Designing a nanobody against a DinB family protein

The surface this nanobody covers is mostly helical, with hydrophobic side chains set among charged and polar ones. It belongs to the target, a DinB family protein from Cyanophyceae. Nothing here is measured: every structure and outcome is a computed prediction.

Target sequence: MLVEHFQMLARYNSLANHKLYQVCSQLSDTERKQNRPAFFKSIHGTLNHILVGDRIWLTRFAGKQIPSTMLDAILYEDYEELWTARRVEDEQIETFVANLTAEFLHGTIEYVNNAGKTCADPVNLLVAHFFNHQTHHRGQIHDMVTQTTISPPSLDMHRLIRP

Starting nanobody: DVQLVESGGGLVQPGGSLRLSCAASGRTLSKYPMGWFRQAPGKAREFVVAITASGLTEDAVSLEGRFTISRDNAKNTVYLQINSLRPEDTAVYYCASSRGPYTYDLRSPDGYDYWGQGTLVTVSS

A model of the two together, with the target as the first chain:
Amino acid sequence: MLVEHFQMLARYNSLANHKLYQVCSQLSDTERKQNRPAFFKSIHGTLNHILVGDRIWLTRFAGKQIPSTMLDAILYEDYEELWTARRVEDEQIETFVANLTAEFLHGTIEYVNNAGKTCADPVNLLVAHFFNHQTHHRGQIHDMVTQTTISPPSLDMHRLIRP
Amino acid sequence: DVQLVESGGGLVQPGGSLRLSCAASGRTLSKYPMGWFRQAPGKAREFVVAITASGLTEDAVSLEGRFTISRDNAKNTVYLQINSLRPEDTAVYYCASSRGPYTYDLRSPDGYDYWGQGTLVTVSS
């Protein structure tokens, strides 16, 4: 049940990212990078932040230390390179959840957070946070798209899973 | 036992092209991520390009698209096409595969479990 639930969330994540990146591809590079009153400043900046968060958590789930280069806020300046990386990351995420076990999910992982503090947290909570973090920031991008001439995509989970 | 064997290295002139091969035995390579890395003298292994199990590819941005990975499933072989070679491309080139059907980091040597012995590419005038 919990494994299947996370597998559904990973499929939604892939579908949502595809739809959002397709809509954002209709904007010029200048519009995607335009500084806005947003936490990560721009659409492009927020898209990069989601990817940074994904790579950080996948590394932690593997029990590995975060390299300093992974904390970079802008991984890809070019939109097509960013979109390629997003597609690859979404496949890796789907494969990650396809290989989840109840044993792993019932466990705890110890990690060092971005502030240098040692944490120990339930794996099932962190996997839930992983998908929640993406949804949170996709909402920020959706809002920024409404400030442009392009209509934002519908990202309702049930509509993407059951088209 | 999984074995990866690189071949095709050699001496080339700047601006030339070269194709490296990585033949796999002990597994069906199309079921696993595969990567190409390189190591110049005195430097750490550096990401070049990777291919996922489904065939999606990602290359190092700093290499400006000059490096392309491809896969021949019938021959159980992965290739690295290197174009517009520069002296700074001189390195030992390694192919790598993950133990499982995914790796947490396609772009880091730590994300891979099986490595070939490498093939030397030398770029000189």

Residues are numbered sequentially along each chain, not by an antibody scheme. At the start, the binder's CDR2 loop meets target Arg55, Tyr76, Val88 and Glu91, while its CDR3 loop lies across target Thr59, Ala62, Gln92 and Phe96. Every mutation is in the binder, and each mutant is made from, and compared with, the best design so far.

Q: Should Glu58→Val be considered a predicted gain in binding?

A: No, it is a large predicted loss. This CDR2 glutamate forms a salt bridge with target Arg55, hydrogen-bonds to target Tyr76 and rests against target Ala85. Valine can make neither polar interaction, and the mutant cannot be placed reliably.

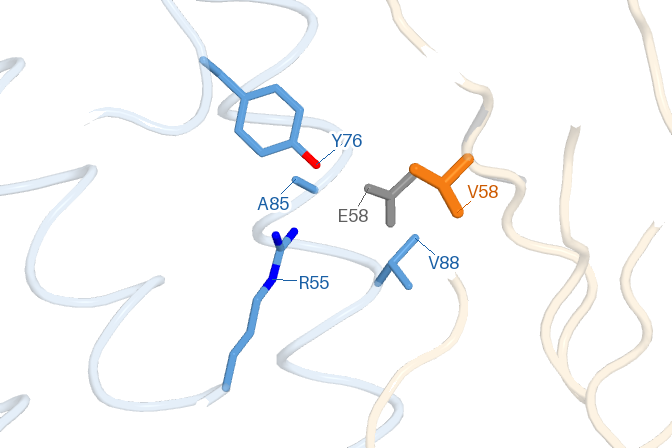
Glu58→Val, with the old side chain gray, the new one orange, and target Arg55, Tyr76, Ala85 and Val88 blue. Here and below, any dashes link polar atoms that lie close in one sampled model; the discussion ignores those that don't recur across predictions.

Q: Is predicted binding enhanced by Tyr104→Ala?

A: Yes, it is enhanced in the model, and the mutation is kept. In CDR3, tyrosine lies against target Thr59, Ala62 and Lys64, whereas alanine meets target Arg55, Leu58 and Thr59. The smaller side chain may let the loop settle closer: binder Tyr102, Leu106 and Arg107 all gain contacts, although binder Glu58 loses its salt bridge.

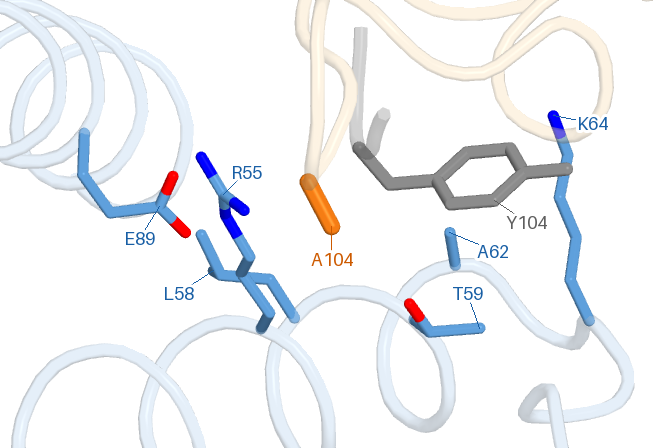
Tyr104→Ala with target Arg55, Leu58, Thr59, Ala62 and Lys64.

Q: Would Asp105→Gly be a step backward for this binder?

A: Yes, predicted binding worsens sharply. This CDR3 aspartate now supplies the salt bridge to target Arg55. Glycine removes the charge and loosens the backbone, either of which could explain why no dependable complex emerges.

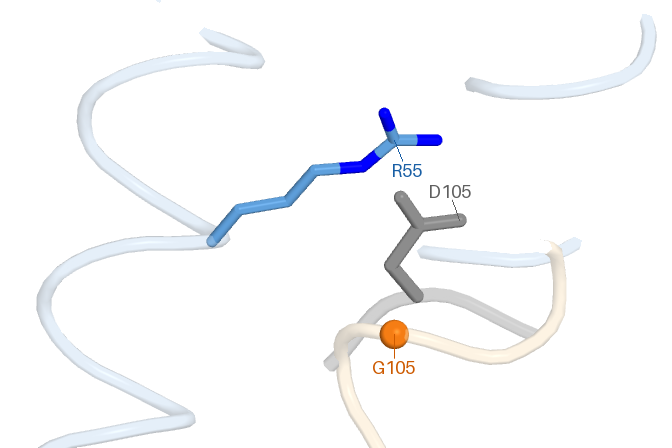
Asp105→Gly, overlaid on the earlier pose, with target Arg55.

Q: Does Tyr102→Leu leave modelled binding better or worse than in the best design so far?

A: Much worse in the model, which leaves the binder's position uncertain. The CDR3 tyrosine sits against target Leu58, Gln92, Thr95 and Phe96. Leucine is hydrophobic too, but probably cannot cover this patch as a broad, flat ring does.

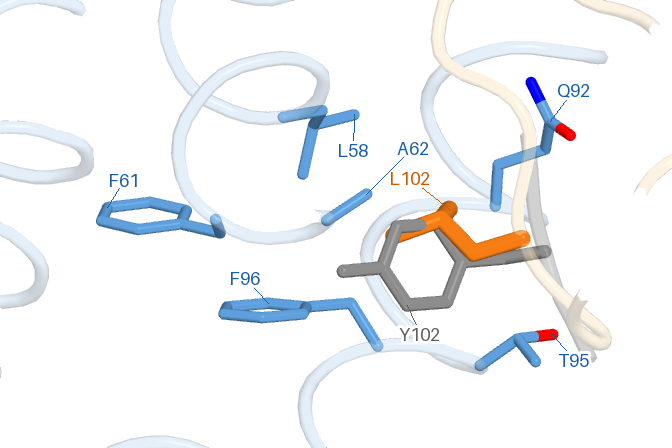
Tyr102→Leu with target Leu58, Gln92, Thr95 and Phe96.

Q: What is the expected binding outcome of Ser54→Lys?

A: Greatly improved binding is expected, and the lysine is carried forward. In CDR2, serine hydrogen-bonds to target Glu91; lysine gives up that bond but stays against the glutamate. Its positive charge plausibly suits this acidic neighbor, though no salt bridge appears. Binder Thr52 also gains contact with target Gln92.

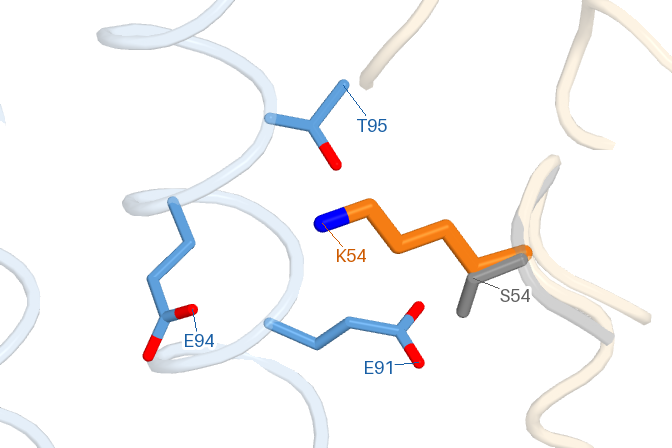
Ser54→Lys with target Glu91, Glu94 and Thr95.

Q: Do Thr52→Asn, Leu56→His and Pro101→Gly together count as a predicted gain?

A: No, predicted binding falls steeply, with no trustworthy pose. Beforehand, binder Thr52 hydrogen-bonds to target Glu91, binder Leu56 leans on target Val88 and Glu91, and binder Pro101 meets target Thr95 and Asn99. CDR2 and CDR3 change at once, so no single mutation can be blamed.

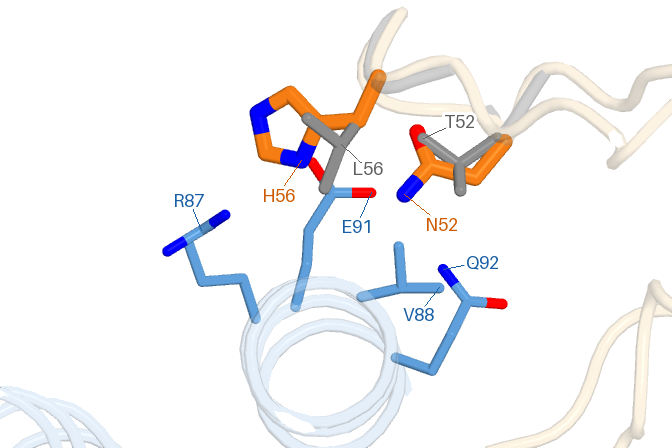
Leu56→His and Thr52→Asn, overlaid on the earlier pose, with target Arg87, Val88, Glu91 and Gln92.

Q: Does Ala53→Arg enhance computed binding?

A: No, the prediction is essentially unaltered, and alanine stays. This CDR2 position has no stable target contact, and arginine only grazes target Glu91 and Thr95. Simply adding positive charge nearby seems insufficient.

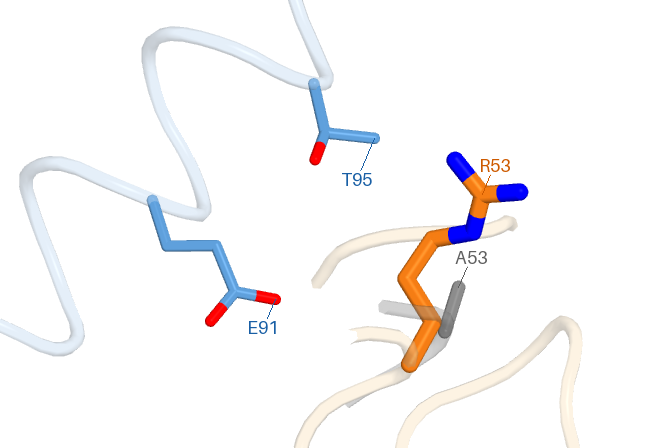
Ala53→Arg with target Glu91 and Thr95.

Q: Would Glu58→Phe set this binder back?

A: Yes, predicted binding worsens greatly. The glutamate now only brushes target Tyr76 and Val88, while phenylalanine rests on target Thr84 and Val88, so these contacts do not explain the loss. Since valine also fares badly here, the position may need a polar or acidic group.

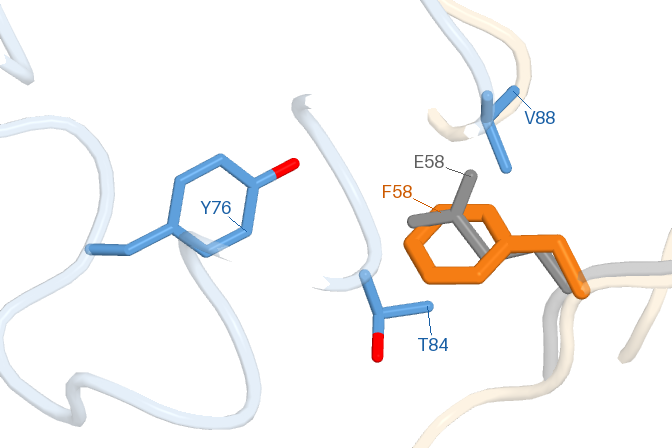
Glu58→Phe with target Tyr76, Thr84 and Val88.

Q: Is modelled binding better or worse with Asp110→Gly?

A: Neither; the predictions look about equal, and aspartate remains. This CDR3 residue skims target Lys64 and Pro67, while glycine makes a backbone hydrogen bond to that lysine. The side chain appears to contribute little.

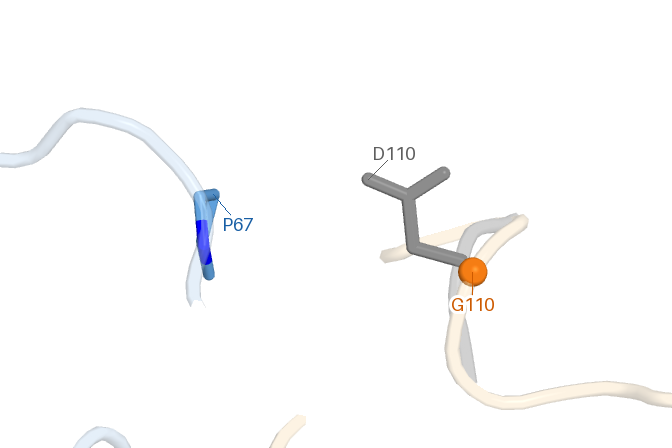
Asp110→Gly with target Pro67.

Q: What is Ala104→Leu expected to do to binding?

A: Binding is expected to diminish greatly, and no convincing pose is found. Alanine fits against target Arg55, Leu58 and Thr59, where branched leucine probably lacks room. Alanine also outperforms tyrosine, which supports a preference for a small residue.

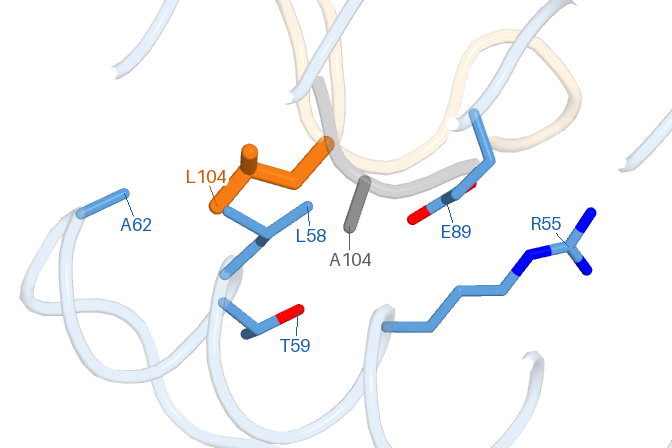
Ala104→Leu with target Arg55, Leu58 and Thr59.

Q: Should the mutant with Thr52→Pro, Arg99→Asn and Gly111→Ser be considered a predicted gain?

A: No, it loses heavily in predicted binding and has no reliable placement. Proline lacks the hydroxyl that binder Thr52 offers target Glu91, while the two CDR3 positions merely lie near target Lys64 beforehand. That makes the proline a suspect, but this mutant does not isolate it.

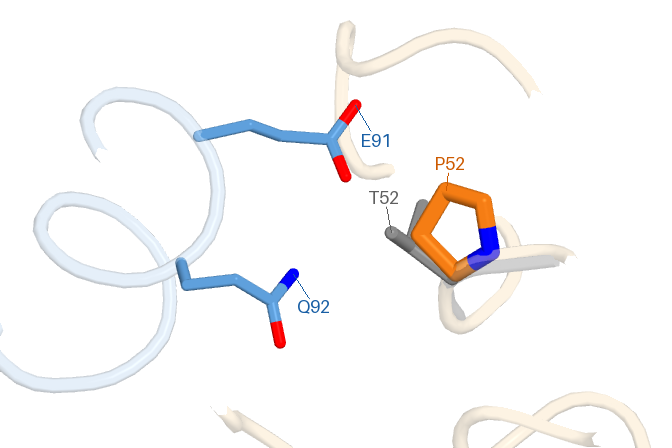
Thr52→Pro, overlaid on the earlier pose, with target Glu91 and Gln92.

Q: Is predicted binding enhanced by Gly111→Glu?

A: No, it is computed to be much the same, and glycine stays. Glycine makes only glancing contact with target Lys64, as does glutamate with target Thr59 and Lys64. A new salt bridge between binder Arg107 and target Glu81 brings no evident net benefit.

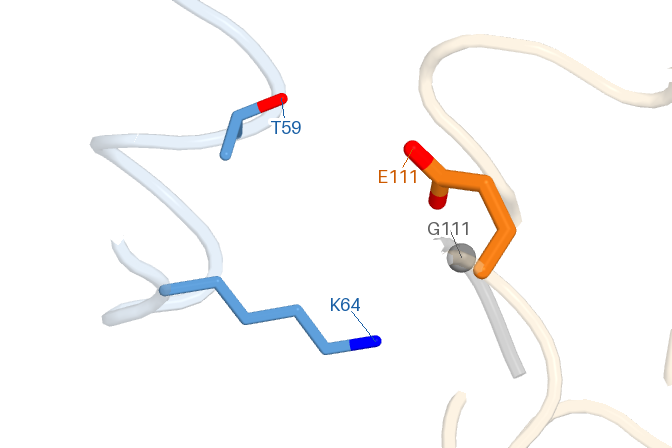
Gly111→Glu with target Thr59 and Lys64.

Q: Would Lys54→Ala be a step backward?

A: Yes, predicted binding worsens. Both residues touch target Glu91, so contact alone does not distinguish them. Lysine's advantage over both alanine and serine suggests that its charge or length matters.

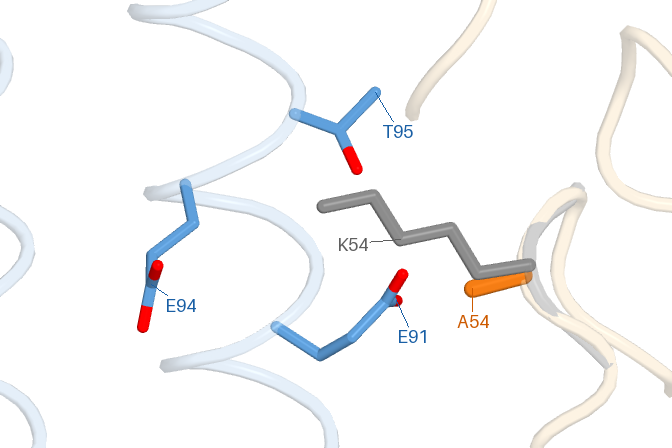
Lys54→Ala with target Glu91, Glu94 and Thr95.

Q: Does Tyr112→Asp leave computed binding better or worse?

A: Far worse, the model predicts. This CDR3 tyrosine scarcely reaches target Lys64, and aspartate has no lasting contact. Elsewhere, binder Asp110 gains a salt bridge to that lysine, but binder Tyr102 leaves target Leu58 and binder Thr52 leaves target Gln92. Binder Tyr112 may act indirectly, by supporting the loop's shape.

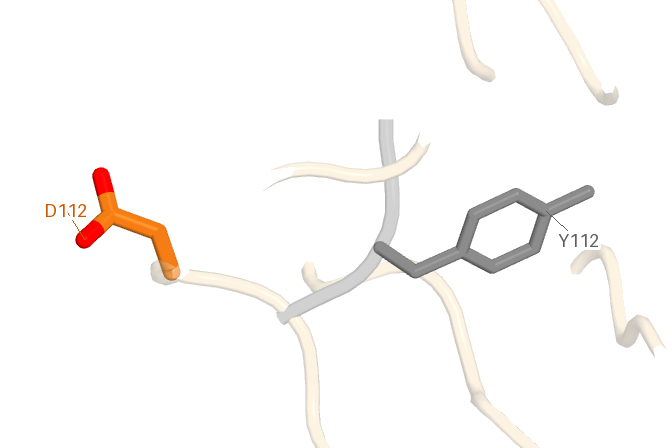
Tyr112→Asp, with the old binder overlaid on the new pose.

Q: What binding outcome is expected from Tyr102→Trp?

A: Improved binding is expected, and tryptophan is kept. It retains tyrosine's contacts with target Leu58, Ala62, Gln92, Thr95 and Phe96, and adds target Phe61. Together with the leucine result, this suggests that the patch rewards a large aromatic surface.

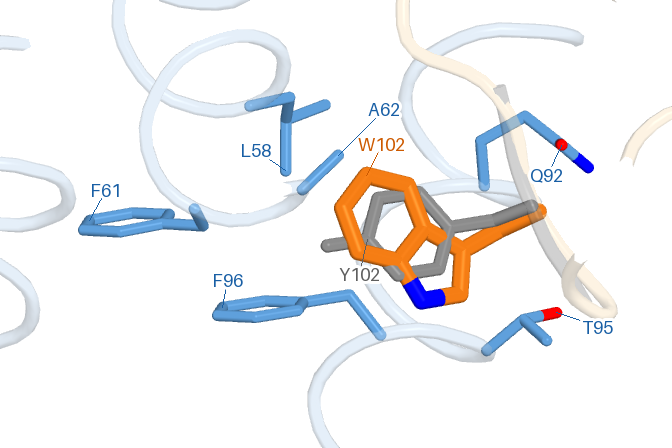
Tyr102→Trp with target Leu58, Phe61, Ala62 and Phe96.

Q: Do Pro33→Asp, Thr52→Ala and Lys54→Asp amount to a predicted gain?

A: No, the predicted loss is large and the pose uncertain. Binder Pro33, in CDR1, only grazes target Gln92, while binder Thr52 and Lys54 engage target Glu91. Removing a hydrogen-bonding group and putting an acid beside that glutamate could both hurt, but the three effects cannot be separated.

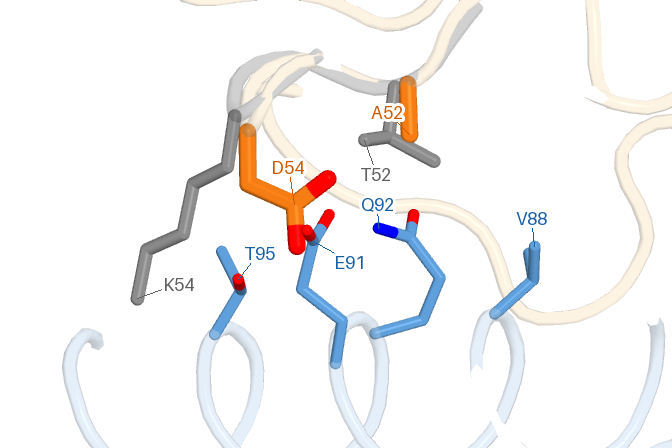
Thr52→Ala and Lys54→Asp, overlaid on the earlier pose, with target Val88, Glu91, Gln92 and Thr95.

Q: Is modelled binding enhanced by combining Gly100→Leu, Thr103→Val and Leu106→Val?

A: Yes, it is predicted to improve, and all three CDR3 mutations are kept. Binder Leu100 reaches target Ala62, where glycine has no regular contact. Binder Val103 preserves the backbone hydrogen bond to target Gln92, and binder Val106 still meets target Val88. The added hydrophobic contact may help, but credit belongs to the set.

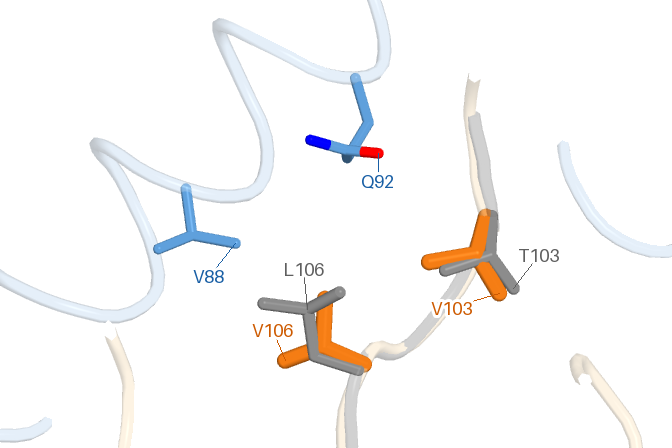
Thr103→Val and Leu106→Val with target Val88 and Gln92.

The best design overall carries Ser54→Lys, Gly100→Leu, Tyr102→Trp, Thr103→Val, Tyr104→Ala and Leu106→Val. Its interface is confidently modelled, and its predicted binding is far better than at the start.

Final sequence: DVQLVESGGGLVQPGGSLRLSCAASGRTLSKYPMGWFRQAPGKAREFVVAITAKGLTEDAVSLEGRFTISRDNAKNTVYLQINSLRPEDTAVYYCASSRLPWVADVRSPDGYDYWGQGTLVTVSS

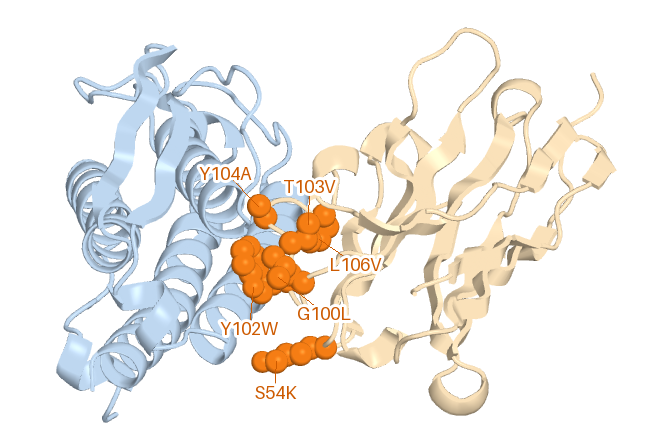
The final complex, with the target pale blue, the binder pale orange and side chains that differ from the start as orange spheres.

Against this target, the predictions favor a CDR3 with a large aromatic at 102 facing target Leu58, Phe61 and Phe96, a small residue at 104, and an acid at 105 paired with target Arg55. Aliphatic residues at 100, 103 and 106 are favored as a group. In CDR2, they favor lysine at 54 beside target Glu91 and glutamate at 58 near target Tyr76. Binder Thr52 looks worth keeping, though it is only ever changed alongside other residues.

The predictions argue against leucine at binder positions 102 or 104, hydrophobic replacements at 58, glycine at 105 and aspartate in place of binder Tyr112. The mutations tried at the peripheral binder positions 53, 110 and 111 make little difference on their own.